The target is an XRE family transcriptional regulator from Betaproteobacteria: MKQRDYETLRQHLATNLKKFRREHALSQERLSFEAELDRTYVSQIERSLGNPSLLVIAALATALGKDVCELLSAPPPRQRAK

The starting antibody Fv, numbered sequentially along each chain: VH: EVKLVESGGGLVQPGGSLTLSCATSGFIIFVKAMYWVRQTPEKRLEWVAYIFGGNASGYYSDAVKGRFTISRDNAKNTLFLQMSRLKSEDTAVYYCARKLKIALAYWGQGTSVTVSS VL: DVVMTQTPLSLPVSLGDQASISCRSSQSVYYSRGKYDLHWYLQKPGQSPKLLIYKASNRASGVPDRFSGSGSGTDFTLKISRVEAEDLGVYFCSQLNESYSLTFGGGTKLEIK

All structures and binding effects here are computed, and only experiments could confirm them.

## Trial 1: Two conservative swaps

What happens with light-chain L96→I and E98→D? Both original residues lie against target F33, and E98 also touches target E29 and forms a salt bridge with target R30.

The pair is expected to hurt, and no reliable bound structure emerges. Aspartate keeps the charge but may be too short to reach the arginine.

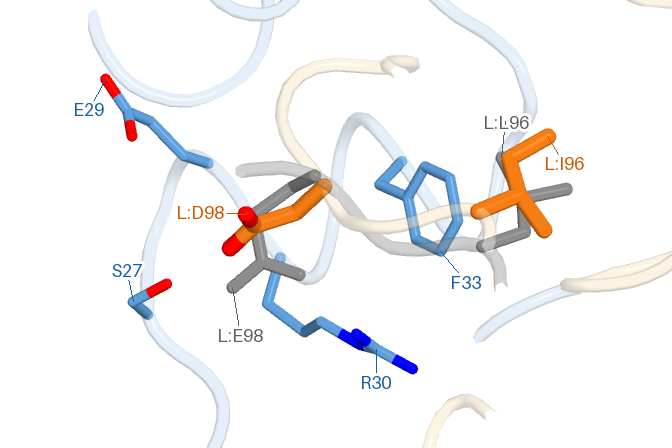
Light-chain L96→I and E98→D near target E29, R30 and F33, with old side chains gray, new ones orange and target residues blue. In every panel, a dashed line is a polar contact in that particular model; the text counts only contacts that most of the models share.

## Trial 2: Two serines

How do light-chain D37→S and N97→S fare? D37 pairs its charge with target R30, while N97 only grazes target R30 and F33.

The variant is predicted to bind far more weakly. Its placement is uncertain, but removing the salt bridge is a plausible cause.

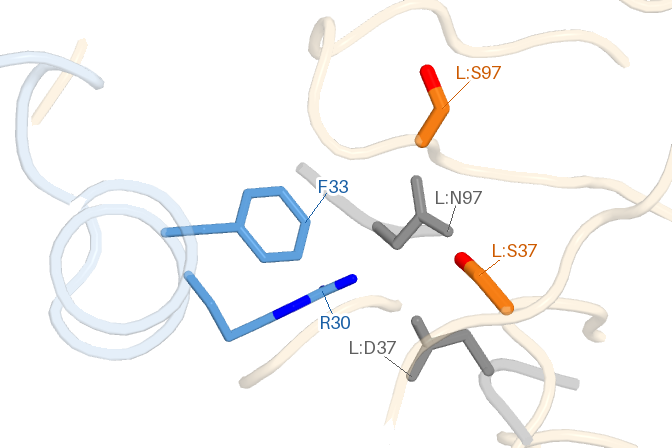
Light-chain D37→S and N97→S beside target R30 and F33.

## Trial 3: Larger side chains

What about heavy-chain A33→Y with light-chain D37→E? The alanine sits against target E36 and hydrogen-bonds to it through its backbone, and the aspartate bridges to target R30.

The calculation strongly disfavors the pair and finds no dependable arrangement. Tyrosine may crowd a tight spot, or the longer acid may misalign the bridge.

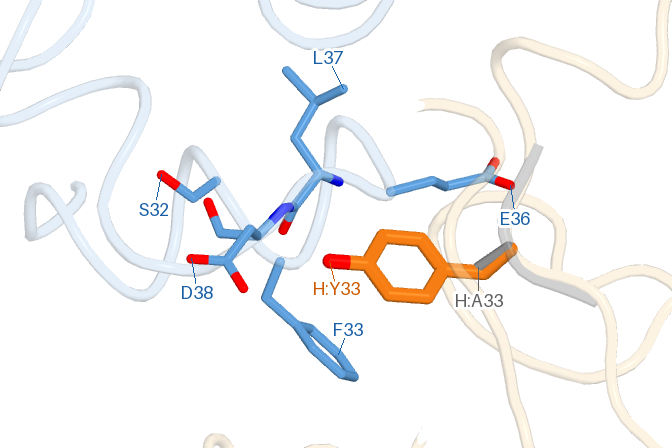
Heavy-chain A33→Y, overlaid on the parent's pose, near target F33, E36 and L37.

## Trial 4: The interface fringe

Do heavy-chain L100→N and light-chain N97→G matter? The leucine only brushes target E36, as the original asparagine does target R30 and F33.

Predicted binding is about unchanged, so the parent sequence stays. Both new residues remain peripheral. Heavy-chain K32 gains a salt bridge to target E36, perhaps offset by light-chain E98 approaching the like-charged target E29.

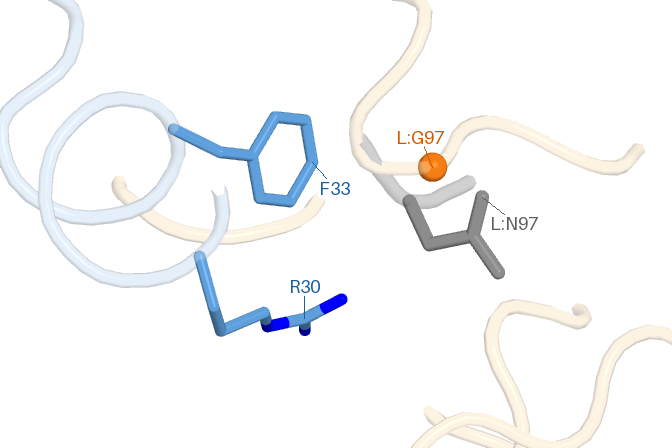
Light-chain N97→G near target R30 and F33.

## Trial 5: Light-chain charges

What follows from light-chain D37→Q and E98→K, which replace both acids paired with target R30?

The result is far inferior by the score, with no trustworthy model of the complex. Neutralizing one acid and reversing the other probably turns attraction to that arginine into repulsion.

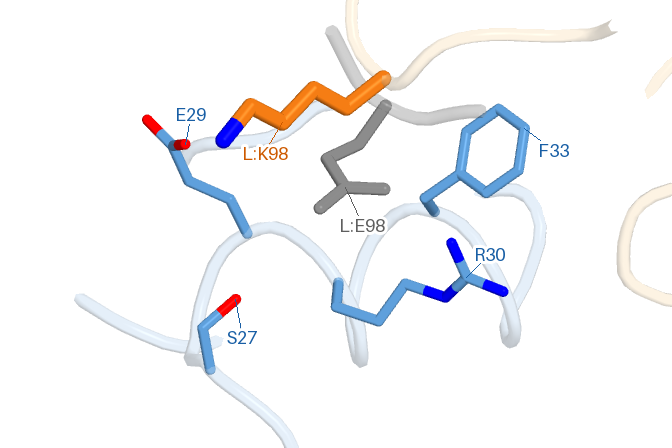
Light-chain E98→K, overlaid on the parent's pose, near target E29, R30 and F33.

## Trial 6: An acid and a valine

How does heavy-chain N55→D combine with light-chain L96→V? The asparagine hardly reaches target Y41, while the leucine rests on target F33.

Binding is predicted to weaken, and the geometry is unresolved. Valine may cover the ring less well, or the new acid may be repelled by nearby target D38.

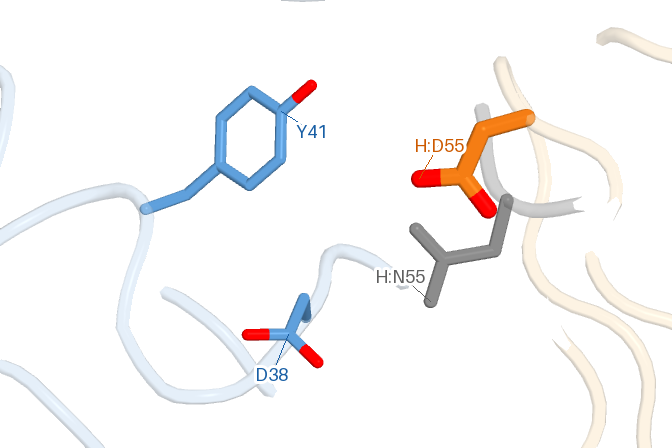
Heavy-chain N55→D beside target D38 and Y41.

## Trial 7: Lysine to arginine

What do heavy-chain K32→R and K99→R do? K32 skims target E36, while K99 lies against target F33 and hydrogen-bonds to its backbone.

This design is predicted to bind more tightly and becomes the parent sequence. Heavy-chain R32 forms a salt bridge with target E36, and R99 keeps the lysine's contacts. Heavy-chain I102 gains contact with target R30, though heavy-chain K101 loses its backbone hydrogen bond to target E36. Arginine's broad, charged tip may engage the target's oxygens more readily, but neither change is tested alone.

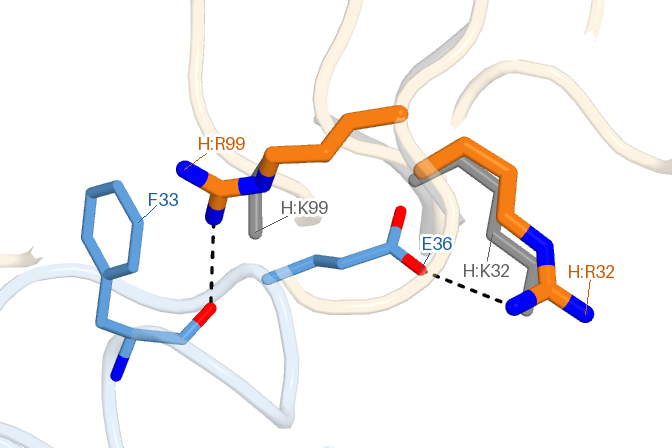
Heavy-chain K32→R and K99→R with target F33 and E36.

## Trial 8: Loop flexibility

What if heavy-chain G53→A and I102→P restrict two loops? G53 shares a backbone-to-backbone hydrogen bond with target E36, and I102 touches target R30 and F33.

The calculation is essentially indifferent, and neither change is kept. Alanine preserves the bond and adds packing against target E36, and light-chain Y100 meets target R39. Proline retains only target F33, so gains and losses may cancel.

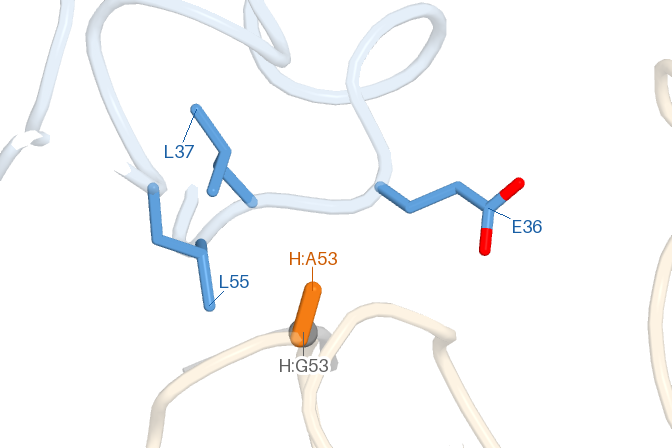
Heavy-chain G53→A near target E36, L37 and L55.

## Trial 9: Glycine and lysine

Where do heavy-chain F52→G and R99→K lead? F52 covers target E36, L37 and D38, while R99 holds target F33 through packing and a hydrogen bond.

Together they are expected to hurt. Lysine keeps those contacts, but glycine scarcely reaches the target loop. Despite new contacts elsewhere, heavy-chain A33 loses its bond to target E36. Reduced packing along the loop is a likely cost, and lysine may contribute.

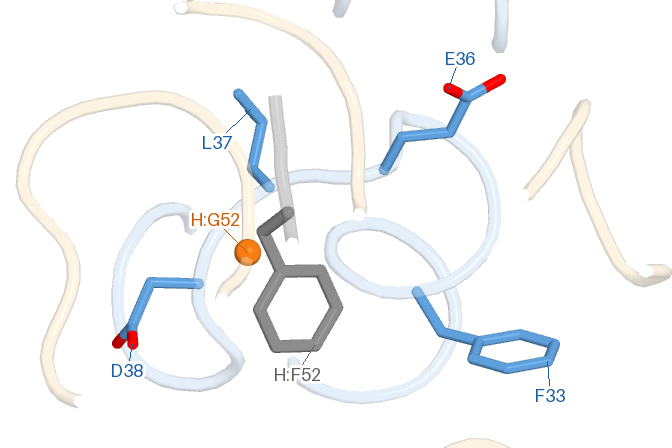
Heavy-chain F52→G beside target E36, L37 and D38.

## Trial 10: Two isoleucines

How does the target receive light-chain N97→I and E98→I? N97 makes only glancing contact, whereas E98 touches target E29, R30 and F33 and pairs with the arginine's charge.

The variant is inferior by the score. Light-chain I97 settles against target R30 and F33, and light-chain Y100 engages target E29, but light-chain I98 makes no lasting contact. The added packing apparently cannot replace the salt bridge.

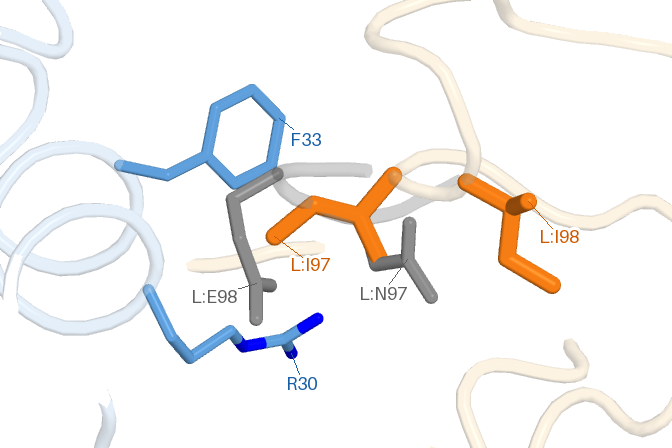
Light-chain N97→I and E98→I near target R30 and F33, with the parent overlaid on the new pose.

## Trial 11: Two tyrosines

What comes of heavy-chain Y59→A and light-chain Y31→W? The first tyrosine hydrogen-bonds to target D38, and the second leans on target R30.

Much weaker binding is predicted. Tryptophan contacts target R30, F33 and E34, but alanine gives up the hydrogen bond, and light-chain D37 loses its bridge to target R30. Those polar losses may outweigh everything the larger ring adds.

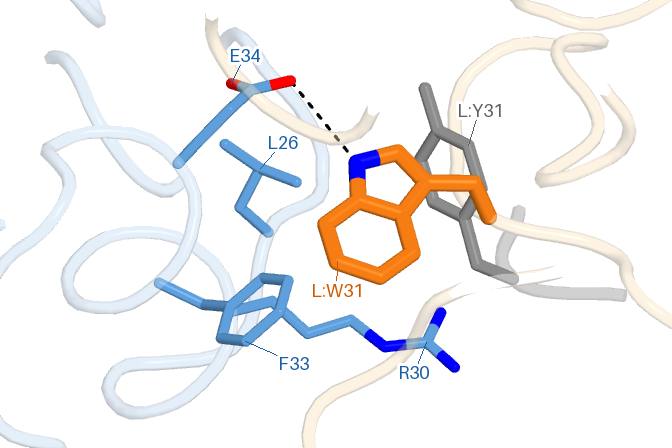
Light-chain Y31→W among target L26, R30, F33 and E34.

## Trial 12: Smaller side chains

Do light-chain Y31→T and S32→A shift the balance? Y31 rests against target R30, and S32 just brushes target A25.

The two designs are roughly level by the score, so the parent sequence stands. Alanine stays marginal, and heavy-chain I102 leaves target R30. Threonine hydrogen-bonds to that arginine, possibly compensating for the missing ring.

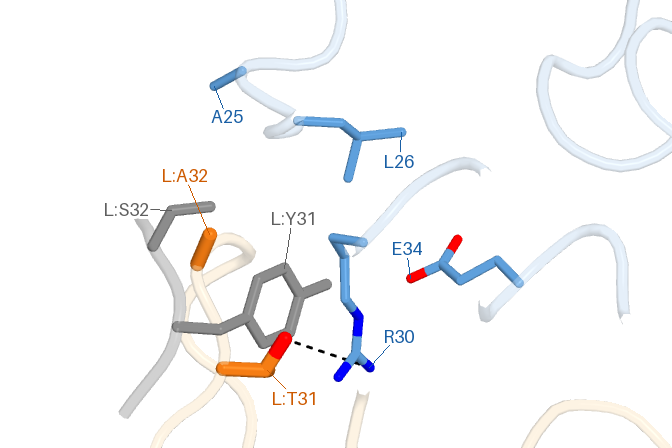
Light-chain Y31→T and S32→A near target A25 and R30.

## Trial 13: Replacing two arginines

What is the effect of heavy-chain R99→E with light-chain R33→T? The former arginine touches target F33 and bonds to its backbone, and the latter contacts target A25.

These changes are expected to hurt greatly, and no binding mode is clear. Glutamate cannot donate a hydrogen bond to a backbone carbonyl, and nearby target E36 may repel it.

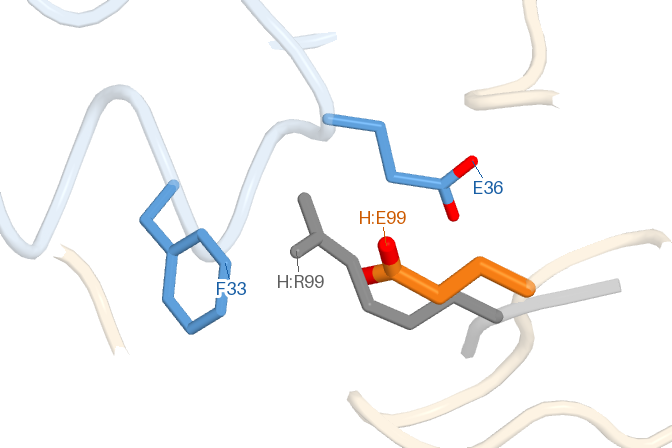
Heavy-chain R99→E beside target F33 and E36.

## Trial 14: Proline and isoleucine

How do heavy-chain F52→P and light-chain L96→I perform together? The phenylalanine spans target E36, L37 and D38, and the leucine meets target F33.

The calculation favors the pair, making this the new parent sequence. Proline still lies against target L37 and D38, and isoleucine against target F33. Light-chain S32 and Y100 gain hydrogen bonds to the backbones of target A25 and R39, respectively, while heavy-chain I102 loses contact with target R30.

Proline may preserve packing that glycine could not while letting the antibody settle differently. Light-chain L96→I also appeared in trial 1, which suggests, without proving, that the shortened acid was the problem there.

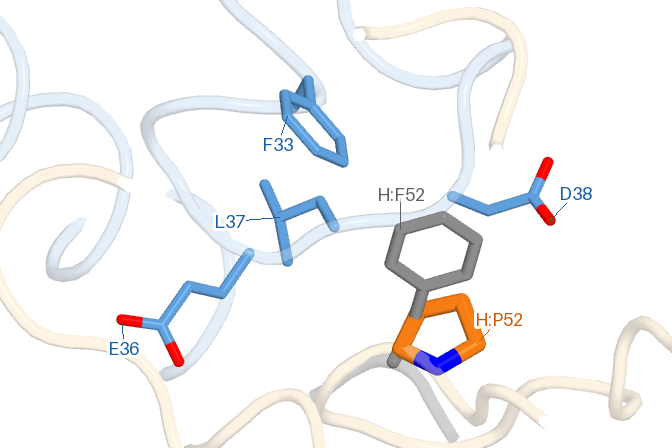
Heavy-chain F52→P near target E36, L37 and D38.

## Trial 15: Two added rings

What happens when heavy-chain A33→H and G54→F add bulk? A33 nestles against target E36 with a backbone hydrogen bond, and G54 grazes target L55.

The variant is strongly disfavored by the calculation and cannot be placed reliably. As in trial 3, a ring at heavy-chain position 33 may not fit, though losing the flexible glycine could also matter.

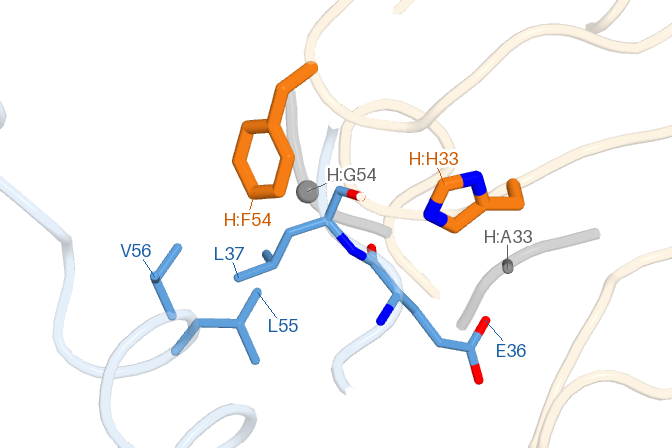
Heavy-chain A33→H and G54→F near target E36, L37 and L55.

## Trial 16: Tyrosine and lysine

What do heavy-chain V31→Y and R99→K bring? V31 touches target L55, and R99 sits against target F33, bonded to its backbone.

This design is predicted to bind more weakly and is set aside. Both replacements keep the same contacts, which leaves the decline unexplained.

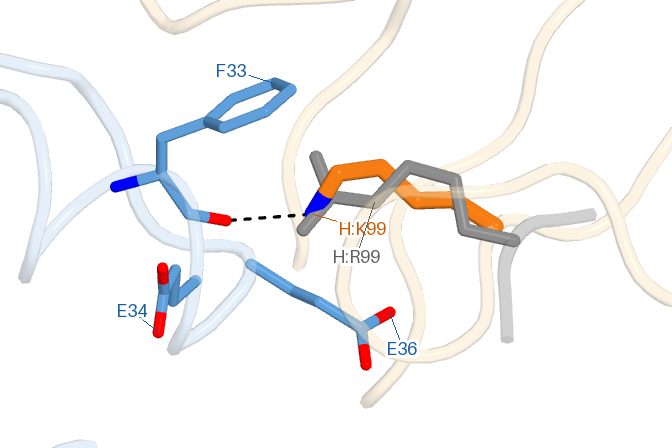
Heavy-chain R99→K with target F33, E34 and E36.

## What the predictions favor

The best design comes from trial 14 and carries heavy-chain K32→R, F52→P and K99→R plus light-chain L96→I: VH: EVKLVESGGGLVQPGGSLTLSCATSGFIIFVRAMYWVRQTPEKRLEWVAYIPGGNASGYYSDAVKGRFTISRDNAKNTLFLQMSRLKSEDTAVYYCARRLKIALAYWGQGTSVTVSS VL: DVVMTQTPLSLPVSLGDQASISCRSSQSVYYSRGKYDLHWYLQKPGQSPKLLIYKASNRASGVPDRFSGSGSGTDFTLKISRVEAEDLGVYFCSQINESYSLTFGGGTKLEIK

It is far superior to the start by the score, with moderate confidence in its modelled interface.

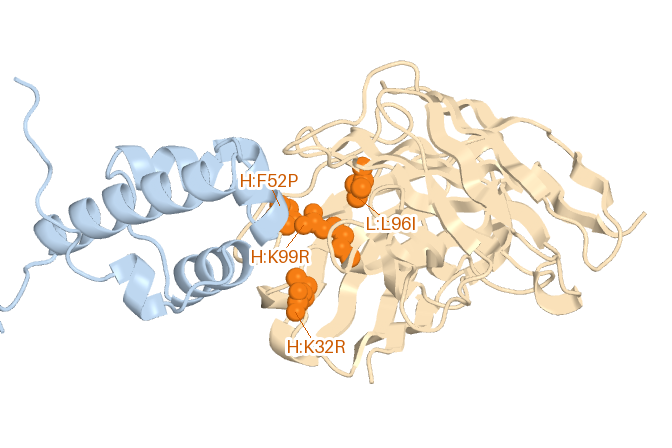
The final complex, with the target pale blue, the binder pale orange and side chains that differ from the start as orange spheres.

The predictions favor a binder built around target R30, F33 and E36. Target R30 pairs with two acids, light-chain D37 and E98. Target F33 takes hydrophobic packing from light-chain I96 and Y100 and heavy-chain I102, plus a hydrogen bond to its backbone from heavy-chain R99. Target E36 suits an arginine at heavy-chain 32 and backbone hydrogen bonds from the small heavy-chain A33 and G53.

Around that core, heavy-chain P52 offers compact packing against target L37 and D38, heavy-chain Y59 hydrogen-bonds to target D38, and the hydrophobic heavy-chain F30 and V31 cover target L55.

Because changes came in pairs, individual effects remain inferences. Still, the predictions argue against altering either light-chain acid, even conservatively, or removing heavy-chain Y59. On the heavy chain, they also discourage a ring at 33, glycine at 52, and lysine or glutamate in place of arginine at 99.